# A nanobody interface on the DUF473 protein of Methanococcaceae

The most distinctive feature of this site was a lysine on a target β-strand, where the starting nanobody met it with acidic side chains. The target was a DUF473 domain-containing protein from Methanococcaceae, a family named for a domain of unknown function. The binder was a single-domain antibody (VHH) whose three loops, CDR1 to CDR3, supplied most of the contacts. Both chains are numbered sequentially from their first residue, not by an antibody scheme.

Target sequence: MKVVVLTGIAPEGISKLVNNHLYTFNLKNFTNIIAITSSLDIGDFVFLTEMPKEDTIPGTEGVIAQIKSLKIVTQKEKLPYNEETEYVIAKIQLEVVGYGACVEIMDSKELLPITATVKINSIYN

Starting nanobody: QVQLVESGGGLVQAGGSLRLSCAASGSKIRNYDIGWYRQAPGKQRELVAAIDTDGDGTYADSVKGRFTLSRDNAKNTVYLQMNSLKPEDTAVYYCNVLSNPRYWGQGTQVTVSS

Predicted complex (target, then binder):
């Protein structure tokens, strides 16, 4: 199946998703934010891996999940010397569909989201 | 854009069999990974079986050994053979593409009586 890959996902979050079958991630990674804002919507499937983008290769194992809700929020962070910055958080609720592995990586351009062909190895039911 | 229409549902006694059809139009079904989903009343839609473009089938544990996917690319159709049906299999069954399944057909009702 051809899917967008969410890379660099914290192992603790993946463990919570796998154990509870439903979990909301707060994602700050720029590549994942671009994927969520440009390529993804509620009902789409995604492939999750703890591997960073540069280490996501054929054979990389991960979780296949479906988007249940999606929200983009802006937060402010106070810096020293009365400076402040804004940053984006994607709140994405995912439900486990199954497990699989990457077969082919189709988009590896720097800073852009990965799209991959994923072999489904098991379906969670 | 491919359009998919489900058919072949009905009422059957426990232990019986049905074959569901997923007929494609507007594109060739051979180009798509196809999933079968089901939705029972008050439950979320769940993926139960998937067939890739190579014809390899993957099944949820609840249906493994009882359900079989096949392709007929000449008829532009995917089939779900359902054997040893149980009352728990009662649902509306849908087929869709696995990549970006945004449009859903009406589905086909499967009812398994005890």
């Amino acid at each position: 199946m051809k899917v967008v890959v969410l890379t660099g996902i914290a192992p603790e979050g993946i463990s919570k998703l796998v154990n509870n079958h439903l979990y909301t991630f707060n994602l700050k990674n720029f590549t994942n934010i671009i994927a969520i804002t440009s390529s993804l919507d509620i009902g789409d499937f995604v492939f999750l891996t703890e591997m960073p983008k540069e280490d996501t290769i054929p054979g990389t194992e991960g979780v296949i999940a479906q988007i249940k809700s999606l929200k983009i929020v802006t937060q402010k962070e106070k810096l020293p010397y009365n400076e402040e910055t804004e940053y984006v958080i994607a709140k994405i609720q995912l439900e486990v569909v199954g497990y699989g592995a990457c077969v082919e990586i189709m988009d590896s351009k720097e800073l852009l989201p990965i799209t991959a062909t994923v072999k489904i190895n098991s379906i969670y039911n | 854009q491919v359009q998919l229409v489900e058919s072949g549902g009905g009422l059957v006694q426990a232990g019986g069999s049905l074959r569901l059809s997923c007929a494609a139009s507007g594109s060739k079904i051979r180009n798509y990974d196809i999933g079968w989903y089901r939705q029972a009343p008050g439950k979320q839609r769940e993926l139960v079986a998937a067939i890739d473009t190579d014809g390899d089938g993957t099944y949820a544990d609840s249906v493994k050994g009882r359900f079989t996917l096949s392709r007929d690319n000449a008829k532009n159709t995917v089939y779900l053979q359902m054997n040893s049906l149980k009352p728990e299999d009662t649902a509306v069954y849908y087929c869709n593409v696995l990549s970006n399944p945004r449009y859903w057909g009406q589905g086909t009702q499967v009812t398994v009586s005890s």

The lysine was Lys119 of the target. In the starting model, Asp52 and Asp56 of the binder's CDR2 formed salt bridges with it. Nearby, the strand residues Ile120 to Ile123 lay against CDR2, while target residues Met1, Lys2 and Asp44 faced CDR3. All structures and outcomes here were computed, not measured: each effect is a structure prediction model's judgement of the interface, and no experiment has confirmed any of them.

The starting design served as the first template. Each variant was compared with the template of its moment, and a mutation was carried forward only if the variant was predicted to be better.

## CDR2 against Lys119 and Ile120

The thing to know about D52F is that it was predicted to weaken the interaction with the target. Asp52 of CDR2 had formed a salt bridge with the target's Lys119. Phe52 instead lay against Lys119 and Ile120, while the binder's Asp54 took up a salt bridge with the lysine. The likely cost was an uncharged, nonpolar ring in place of an acid beside a positive charge. The template stayed as it was.

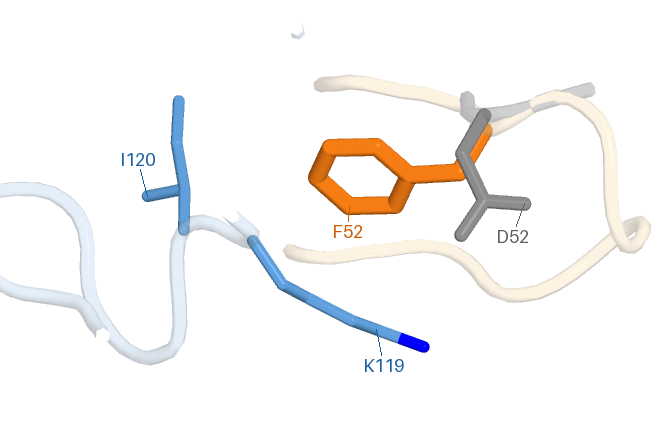
Close-up of D52F with target residues Lys119 and Ile120; the old side chain is gray, the new one orange and the target's residues blue. The close-ups each come from a single predicted structure, whose polar contacts are dashed; a bond that most other predictions lack is treated as absent in the text.

Variant A50Y behaved in the model as a badly compromised binder. Ala50, also in CDR2, had only grazed Ile120 and Ile123 of the target. The model could not place Tyr50 with confidence, so its new contacts are unknown. A plausible reason is size, since tyrosine is far bulkier than alanine. Ala50 was retained.

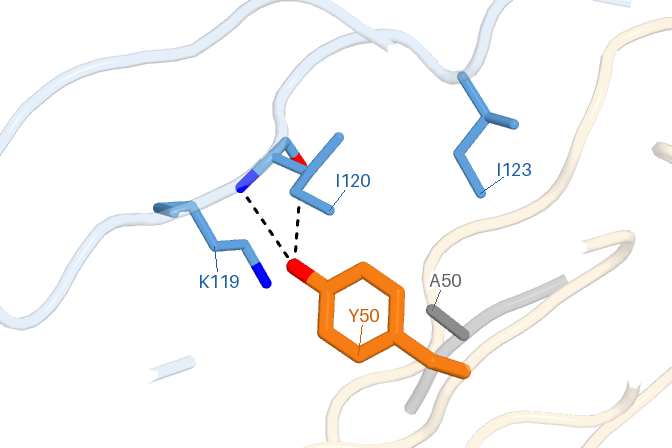
Close-up of A50Y with target residues Lys119, Ile120 and Ile123.

Mutant T58P was classified as affinity-reducing, again by prediction. Thr58, near the end of CDR2, had hydrogen-bonded through its side chain to the backbone of target Ile120 and rested against Ile120, Ser122 and Ile123. No reliable position emerged for Pro58. Proline has no side-chain hydroxyl, so it could not have replaced that hydrogen bond, which may explain the loss. Thr58 remained in the template.

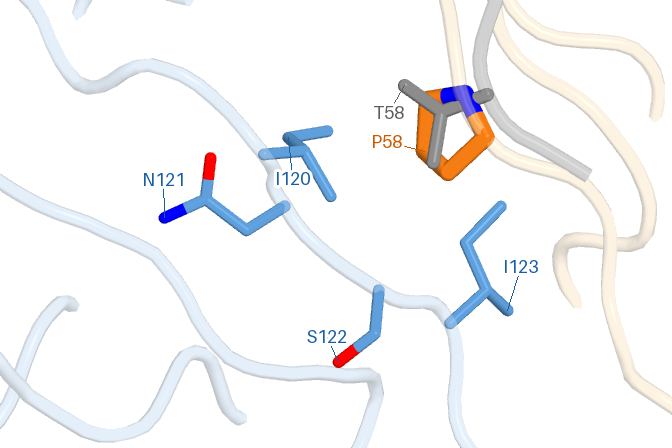
Close-up of T58P with target residues Ile120, Asn121, Ser122 and Ile123.

The thing to know about D56K is that it was predicted to leave the interaction with the target about as strong as before. Asp56 of CDR2 had paired with Lys119 of the target; Lys56 merely brushed Ile120, and the salt bridge from the binder's Asp52 disappeared as well. Placing one lysine near another should be unfavorable, so the contacts do not explain the neutral result. With no predicted gain, the mutation was not kept.

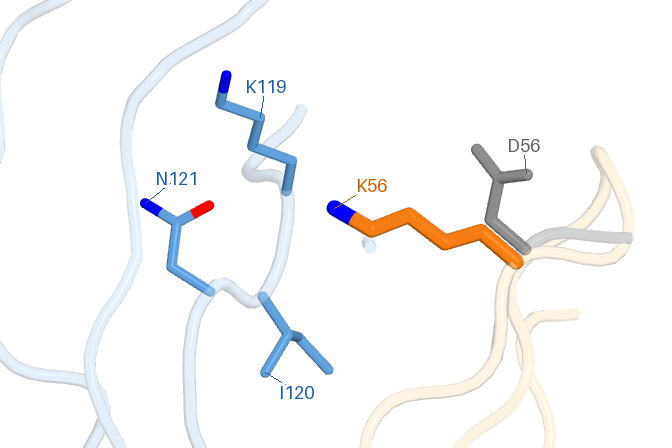
Close-up of D56K with target residues Lys119, Ile120 and Asn121.

## CDR3 against Asp44 and Met1

Variant R102M behaved as a severely compromised binder in the prediction. Arg102 of CDR3 had formed a salt bridge with Asp44 on a target strand. Met102 had no trustworthy placement. Methionine carries no charge and cannot form a salt bridge with an aspartate, which probably accounts for much of the loss. The arginine stayed.

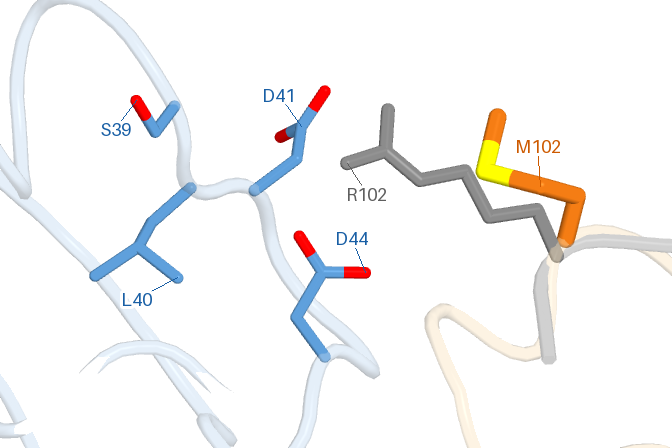
Close-up of R102M with target residues Ser39, Leu40, Asp41 and Asp44.

Mutant N100G was classified as strongly affinity-reducing by the model. Asn100 of CDR3 had made only slight contact with the target's Asp44, and Gly100 could not be positioned with confidence. So large a predicted loss is not explained by so light a contact. The template was unchanged.

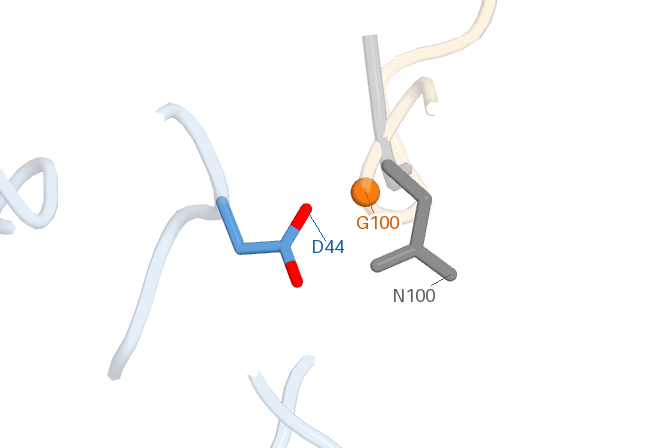
Close-up of N100G with target residue Asp44.

The thing to know about N100E is that it, too, was predicted to weaken the interaction with the target. It replaced the same asparagine, lightly touching Asp44, with an acid whose pose was left unresolved. Glutamate and aspartate are both negatively charged, so repulsion is a reasonable inference. Asn100 was kept.

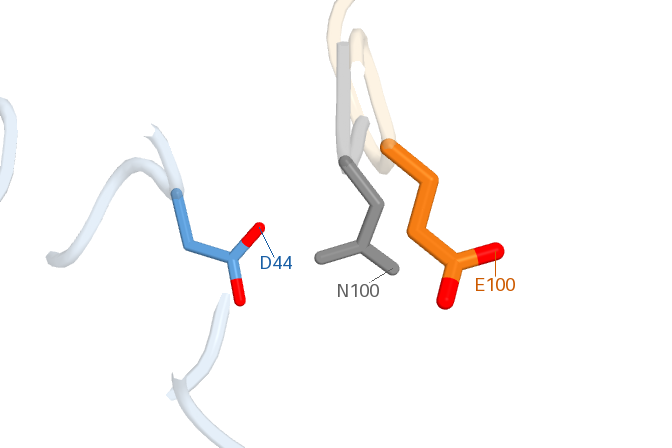
Close-up of N100E with target residue Asp44.

Variant L98Y behaved as a markedly compromised binder, according to the model. Leu98 of CDR3 had rested its nonpolar side chain against target Met1. Tyr98 was not placed reliably. It is larger than leucine and carries a polar hydroxyl, either of which may have suited this spot poorly. Leu98 stayed in the template.

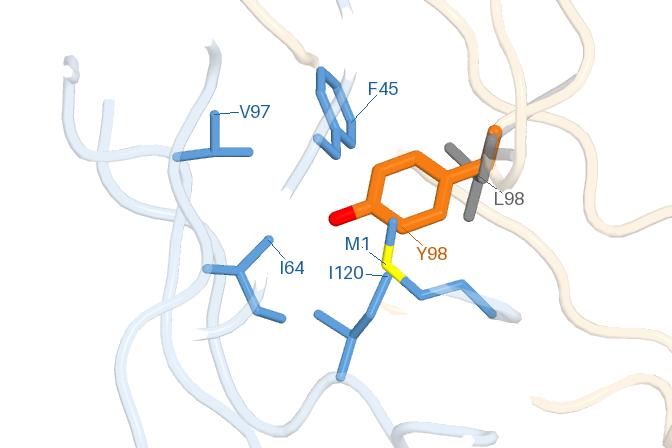
Close-up of L98Y, with the variant laid onto the earlier design's pose, and target residues Met1, Phe45, Ile64, Val97 and Ile120.

Mutant L98N was classified as affinity-reducing, with a large predicted effect. The leucine's contact with Met1 of the target was again at stake, and the model gave no dependable position for Asn98. Asparagine is polar, so it was probably a poor substitute for leucine against the nonpolar methionine. The mutation was dropped.

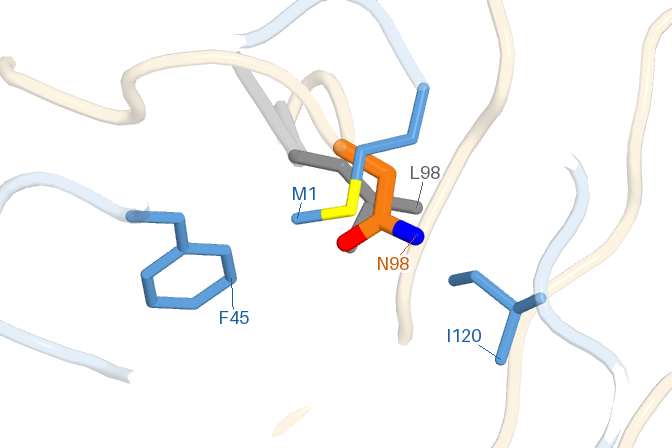
Close-up of L98N with target residues Met1, Phe45 and Ile120.

The thing to know about S99H is that it was expected to weaken the interaction with the target. Ser99 of CDR3 had hydrogen-bonded through its side chain to the backbone of target Lys2. The pose of His99 was too uncertain to show what replaced that bond. Histidine is much larger than serine, and crowding may have been the problem. Serine was retained.

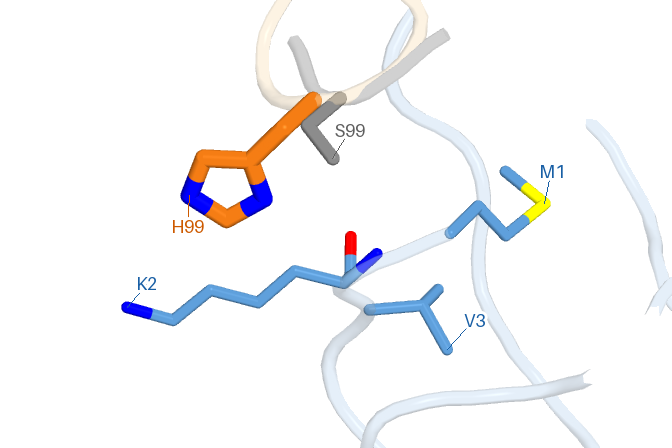
Close-up of S99H with target residues Met1, Lys2 and Val3.

Variant N100K behaved as an improved binder in the prediction. Where Asn100 had scarcely met the target's Asp44, Lys100 formed a salt bridge with it. The framework residue Tyr37 lost its packing against target Phe45, but the overall change was still favorable. The opposite charges of lysine and aspartate offer a simple explanation, consistent with the weaker prediction for glutamate here. N100K was carried forward into the new template.

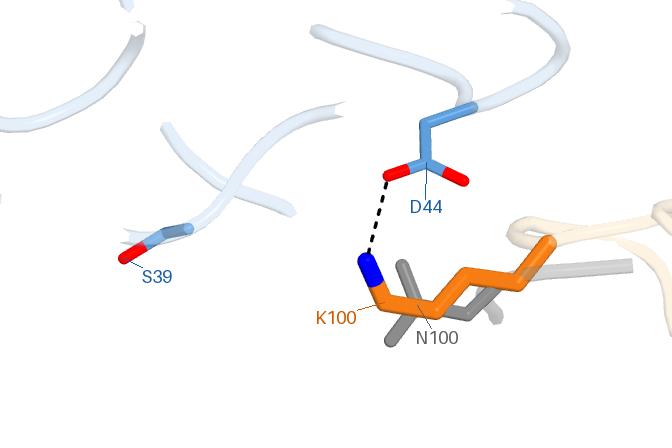
Close-up of N100K with target residues Ser39 and Asp44.

Mutant S99Y, made on that template, was classified as affinity-reducing by the model. Ser99 had bonded to the backbone of Lys2 through its side chain and to that of Phe45 through its own backbone. Tyr99 kept the link to Phe45 and spread over target residues Met1, Val3, Phe45 and Val118. Tyr37 regained its contact with Phe45, and the framework residue Gln44 hydrogen-bonded to target Lys68. However, Leu98 lost its packing against Met1 and Ile120. The bulky ring may have displaced the leucine, costing more than it gained. The template kept Ser99.

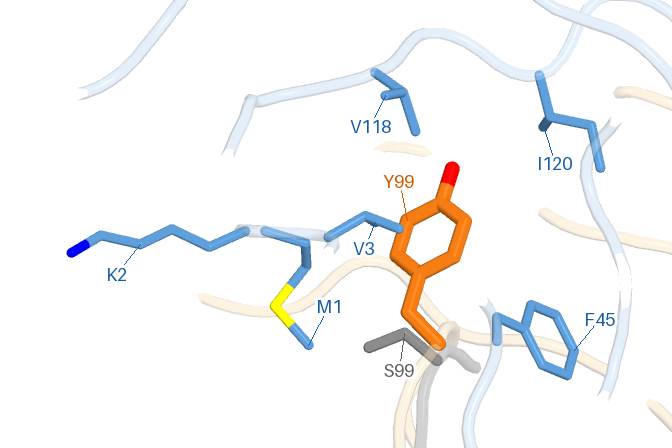
Close-up of S99Y with target residues Met1, Lys2, Val3, Phe45, Val118 and Ile120.

The thing to know about P101I is that it was predicted to strengthen the interaction with the target. Pro101 of CDR3 had packed against Gly43 and Phe45. Ile101 stayed against Phe45 and added a backbone-to-backbone hydrogen bond with Gly43, while the side chain of Arg102 gained one to the backbone of target Ile42. Elsewhere, framework residues Glu46 and Leu47 lost hydrogen bonds to Asn125, and Thr58 lost its packing on Ile120. Proline's ring restricts backbone hydrogen bonding, so its removal may have allowed the new bond. The template now carried N100K+P101I.

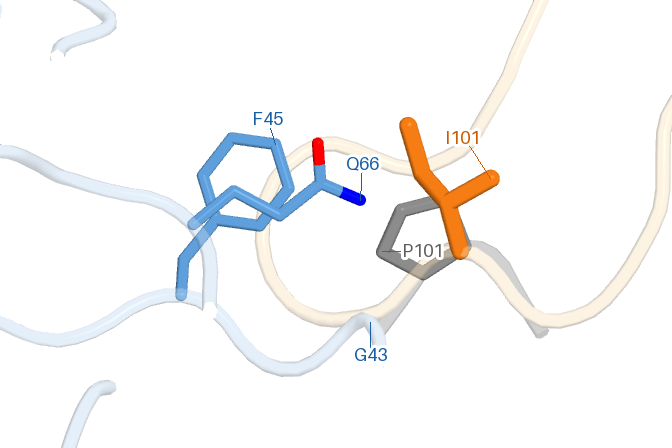
Close-up of P101I with target residues Gly43, Phe45 and Gln66.

Variant L98F behaved as a heavily compromised binder, by the model's estimate. In this template Leu98 lay against both Met1 and Phe45 of the target. Phe98 could not be placed with confidence. Phenylalanine is nonpolar like leucine, so loss of greasiness cannot be the reason; its larger, rigid ring may be. Leu98 remained.

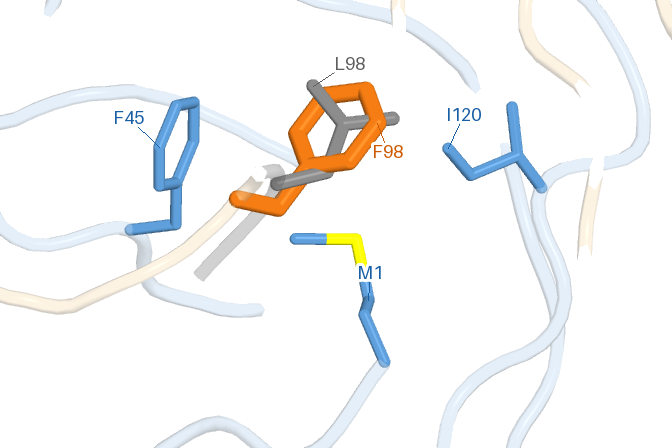
Close-up of L98F with target residues Met1, Phe45 and Ile120.

## Position 52 beside the target lysine

Mutant D52H was classified as affinity-enhancing, as a prediction. Asp52 gave up its salt bridge with Lys119, and His52 packed against the lysine instead. Asp54 formed a salt bridge with Lys119, Asp56 packed on it, and Thr58 came to rest on target Asn121. Asp54 and Asp56 had shifted similarly with D52F, which was predicted to be worse, so those shifts alone do not explain the gain. Histidine's more polar ring may suit the lysine better than phenylalanine's, although the two were tested on different templates. The template became D52H+N100K+P101I.

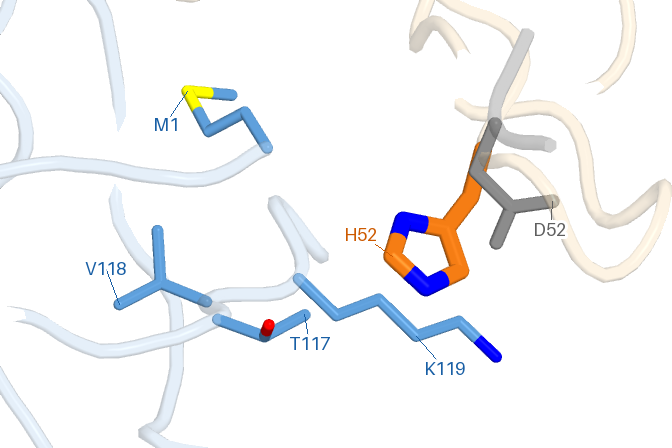
Close-up of D52H with target residues Met1, Thr117, Val118 and Lys119.

## Ser99 and the flanking loops

The thing to know about S99D is that it was predicted to weaken the interaction with the target severely. Ser99 now held Phe45 through a backbone-to-backbone hydrogen bond. Asp99 lost that bond but reached the backbone of Lys2 with its side chain. Lys100 formed a salt bridge with Asp44, one absent from the current template's model, while Ile101 lost its backbone bond with Gly43. The lost backbone pairing probably outweighed the gains. Ser99 was kept.

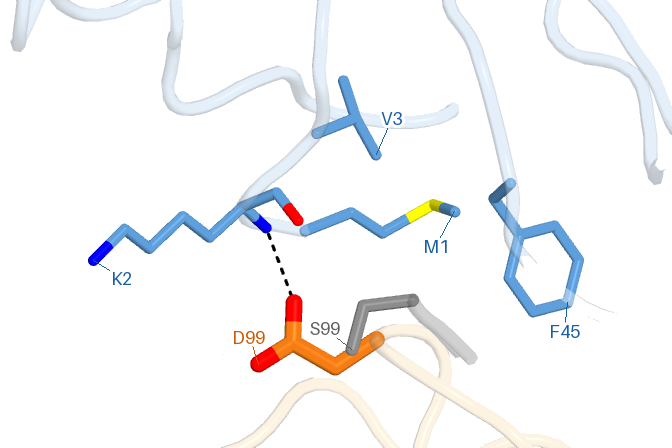
Close-up of S99D with target residues Met1, Lys2, Val3 and Phe45.

Variant R30E behaved in the model as a binder equivalent to the template. Arg30 of CDR1 had no steady contact with the target, and neither did Glu30. Even a reversal of charge had little predicted effect, as might be expected so far from the contacts. The arginine stayed.

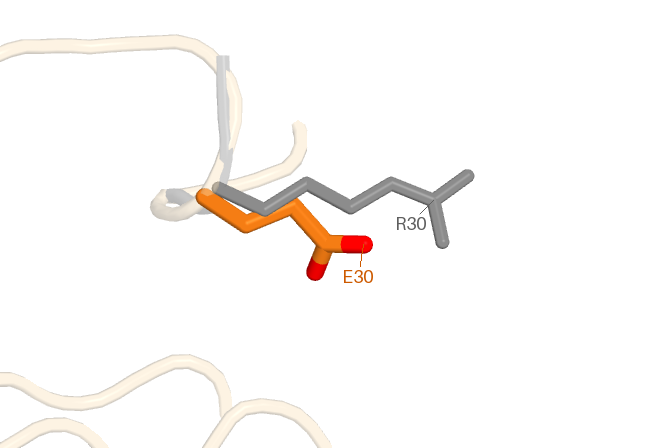
Close-up of R30E, where no target residue is close enough to be drawn.

Mutant T58F was classified as strongly affinity-reducing, once more by prediction. Thr58 had hydrogen-bonded to the backbone of Ile120 and packed on Asn121, Ser122 and Ile123 of the target. No confident placement was found for Phe58. Like proline, phenylalanine lacks the hydroxyl needed for that side-chain bond, and this may underlie both losses. Thr58 was retained.

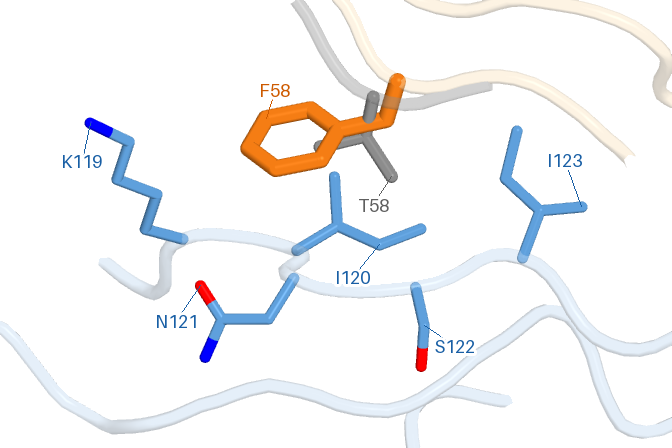
Close-up of T58F with target residues Lys119, Ile120, Asn121, Ser122 and Ile123.

## The resulting interface

The best design carried D52H+N100K+P101I and was predicted to be far better than the starting nanobody. Whether it binds in reality is unknown.

Final nanobody: QVQLVESGGGLVQAGGSLRLSCAASGSKIRNYDIGWYRQAPGKQRELVAAIHTDGDGTYADSVKGRFTLSRDNAKNTVYLQMNSLKPEDTAVYYCNVLSKIRYWGQGTQVTVSS

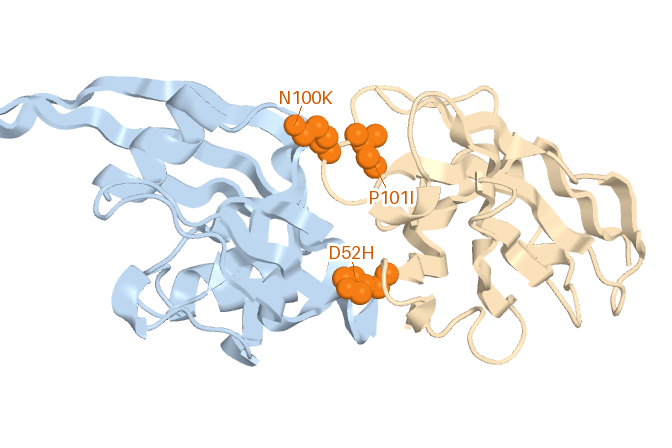
The whole final complex, with the target in pale blue, the binder in pale orange and the side chains that differ from the start as orange spheres.

## What this target wants from a binder

The predictions favored a binder that met Lys119 with acidic side chains in CDR2. In the final model Asp54 and Asp56 did so, with His52 packed alongside. No single acid there was shown to be essential: D56K was neutral, and position 52 favored histidine over aspartate but not phenylalanine.

At position 58, threonine was favored for its small side chain and hydroxyl; proline and phenylalanine were not. Position 50 favored alanine over bulky tyrosine.

In CDR3, position 98 called for leucine against Met1 and Phe45, with polar asparagine and the larger aromatics all predicted to be much worse. Position 99 favored small, uncharged serine over histidine, tyrosine and aspartate. Arg102 was best left to face Asp44. Position 100 favored lysine and disfavored glutamate and glycine, although its salt bridge with Asp44 was missing from the final model, so the lasting source of that gain is uncertain. At position 101, isoleucine was favored over proline, with a backbone bond to Gly43 as the probable benefit.

The broader lesson is to complement the charges of Lys119 and Asp44, keep a compact nonpolar side chain by Met1, and protect the backbone hydrogen bonds to the target's strands. Added bulk or extra contacts did not reliably bring a predicted improvement.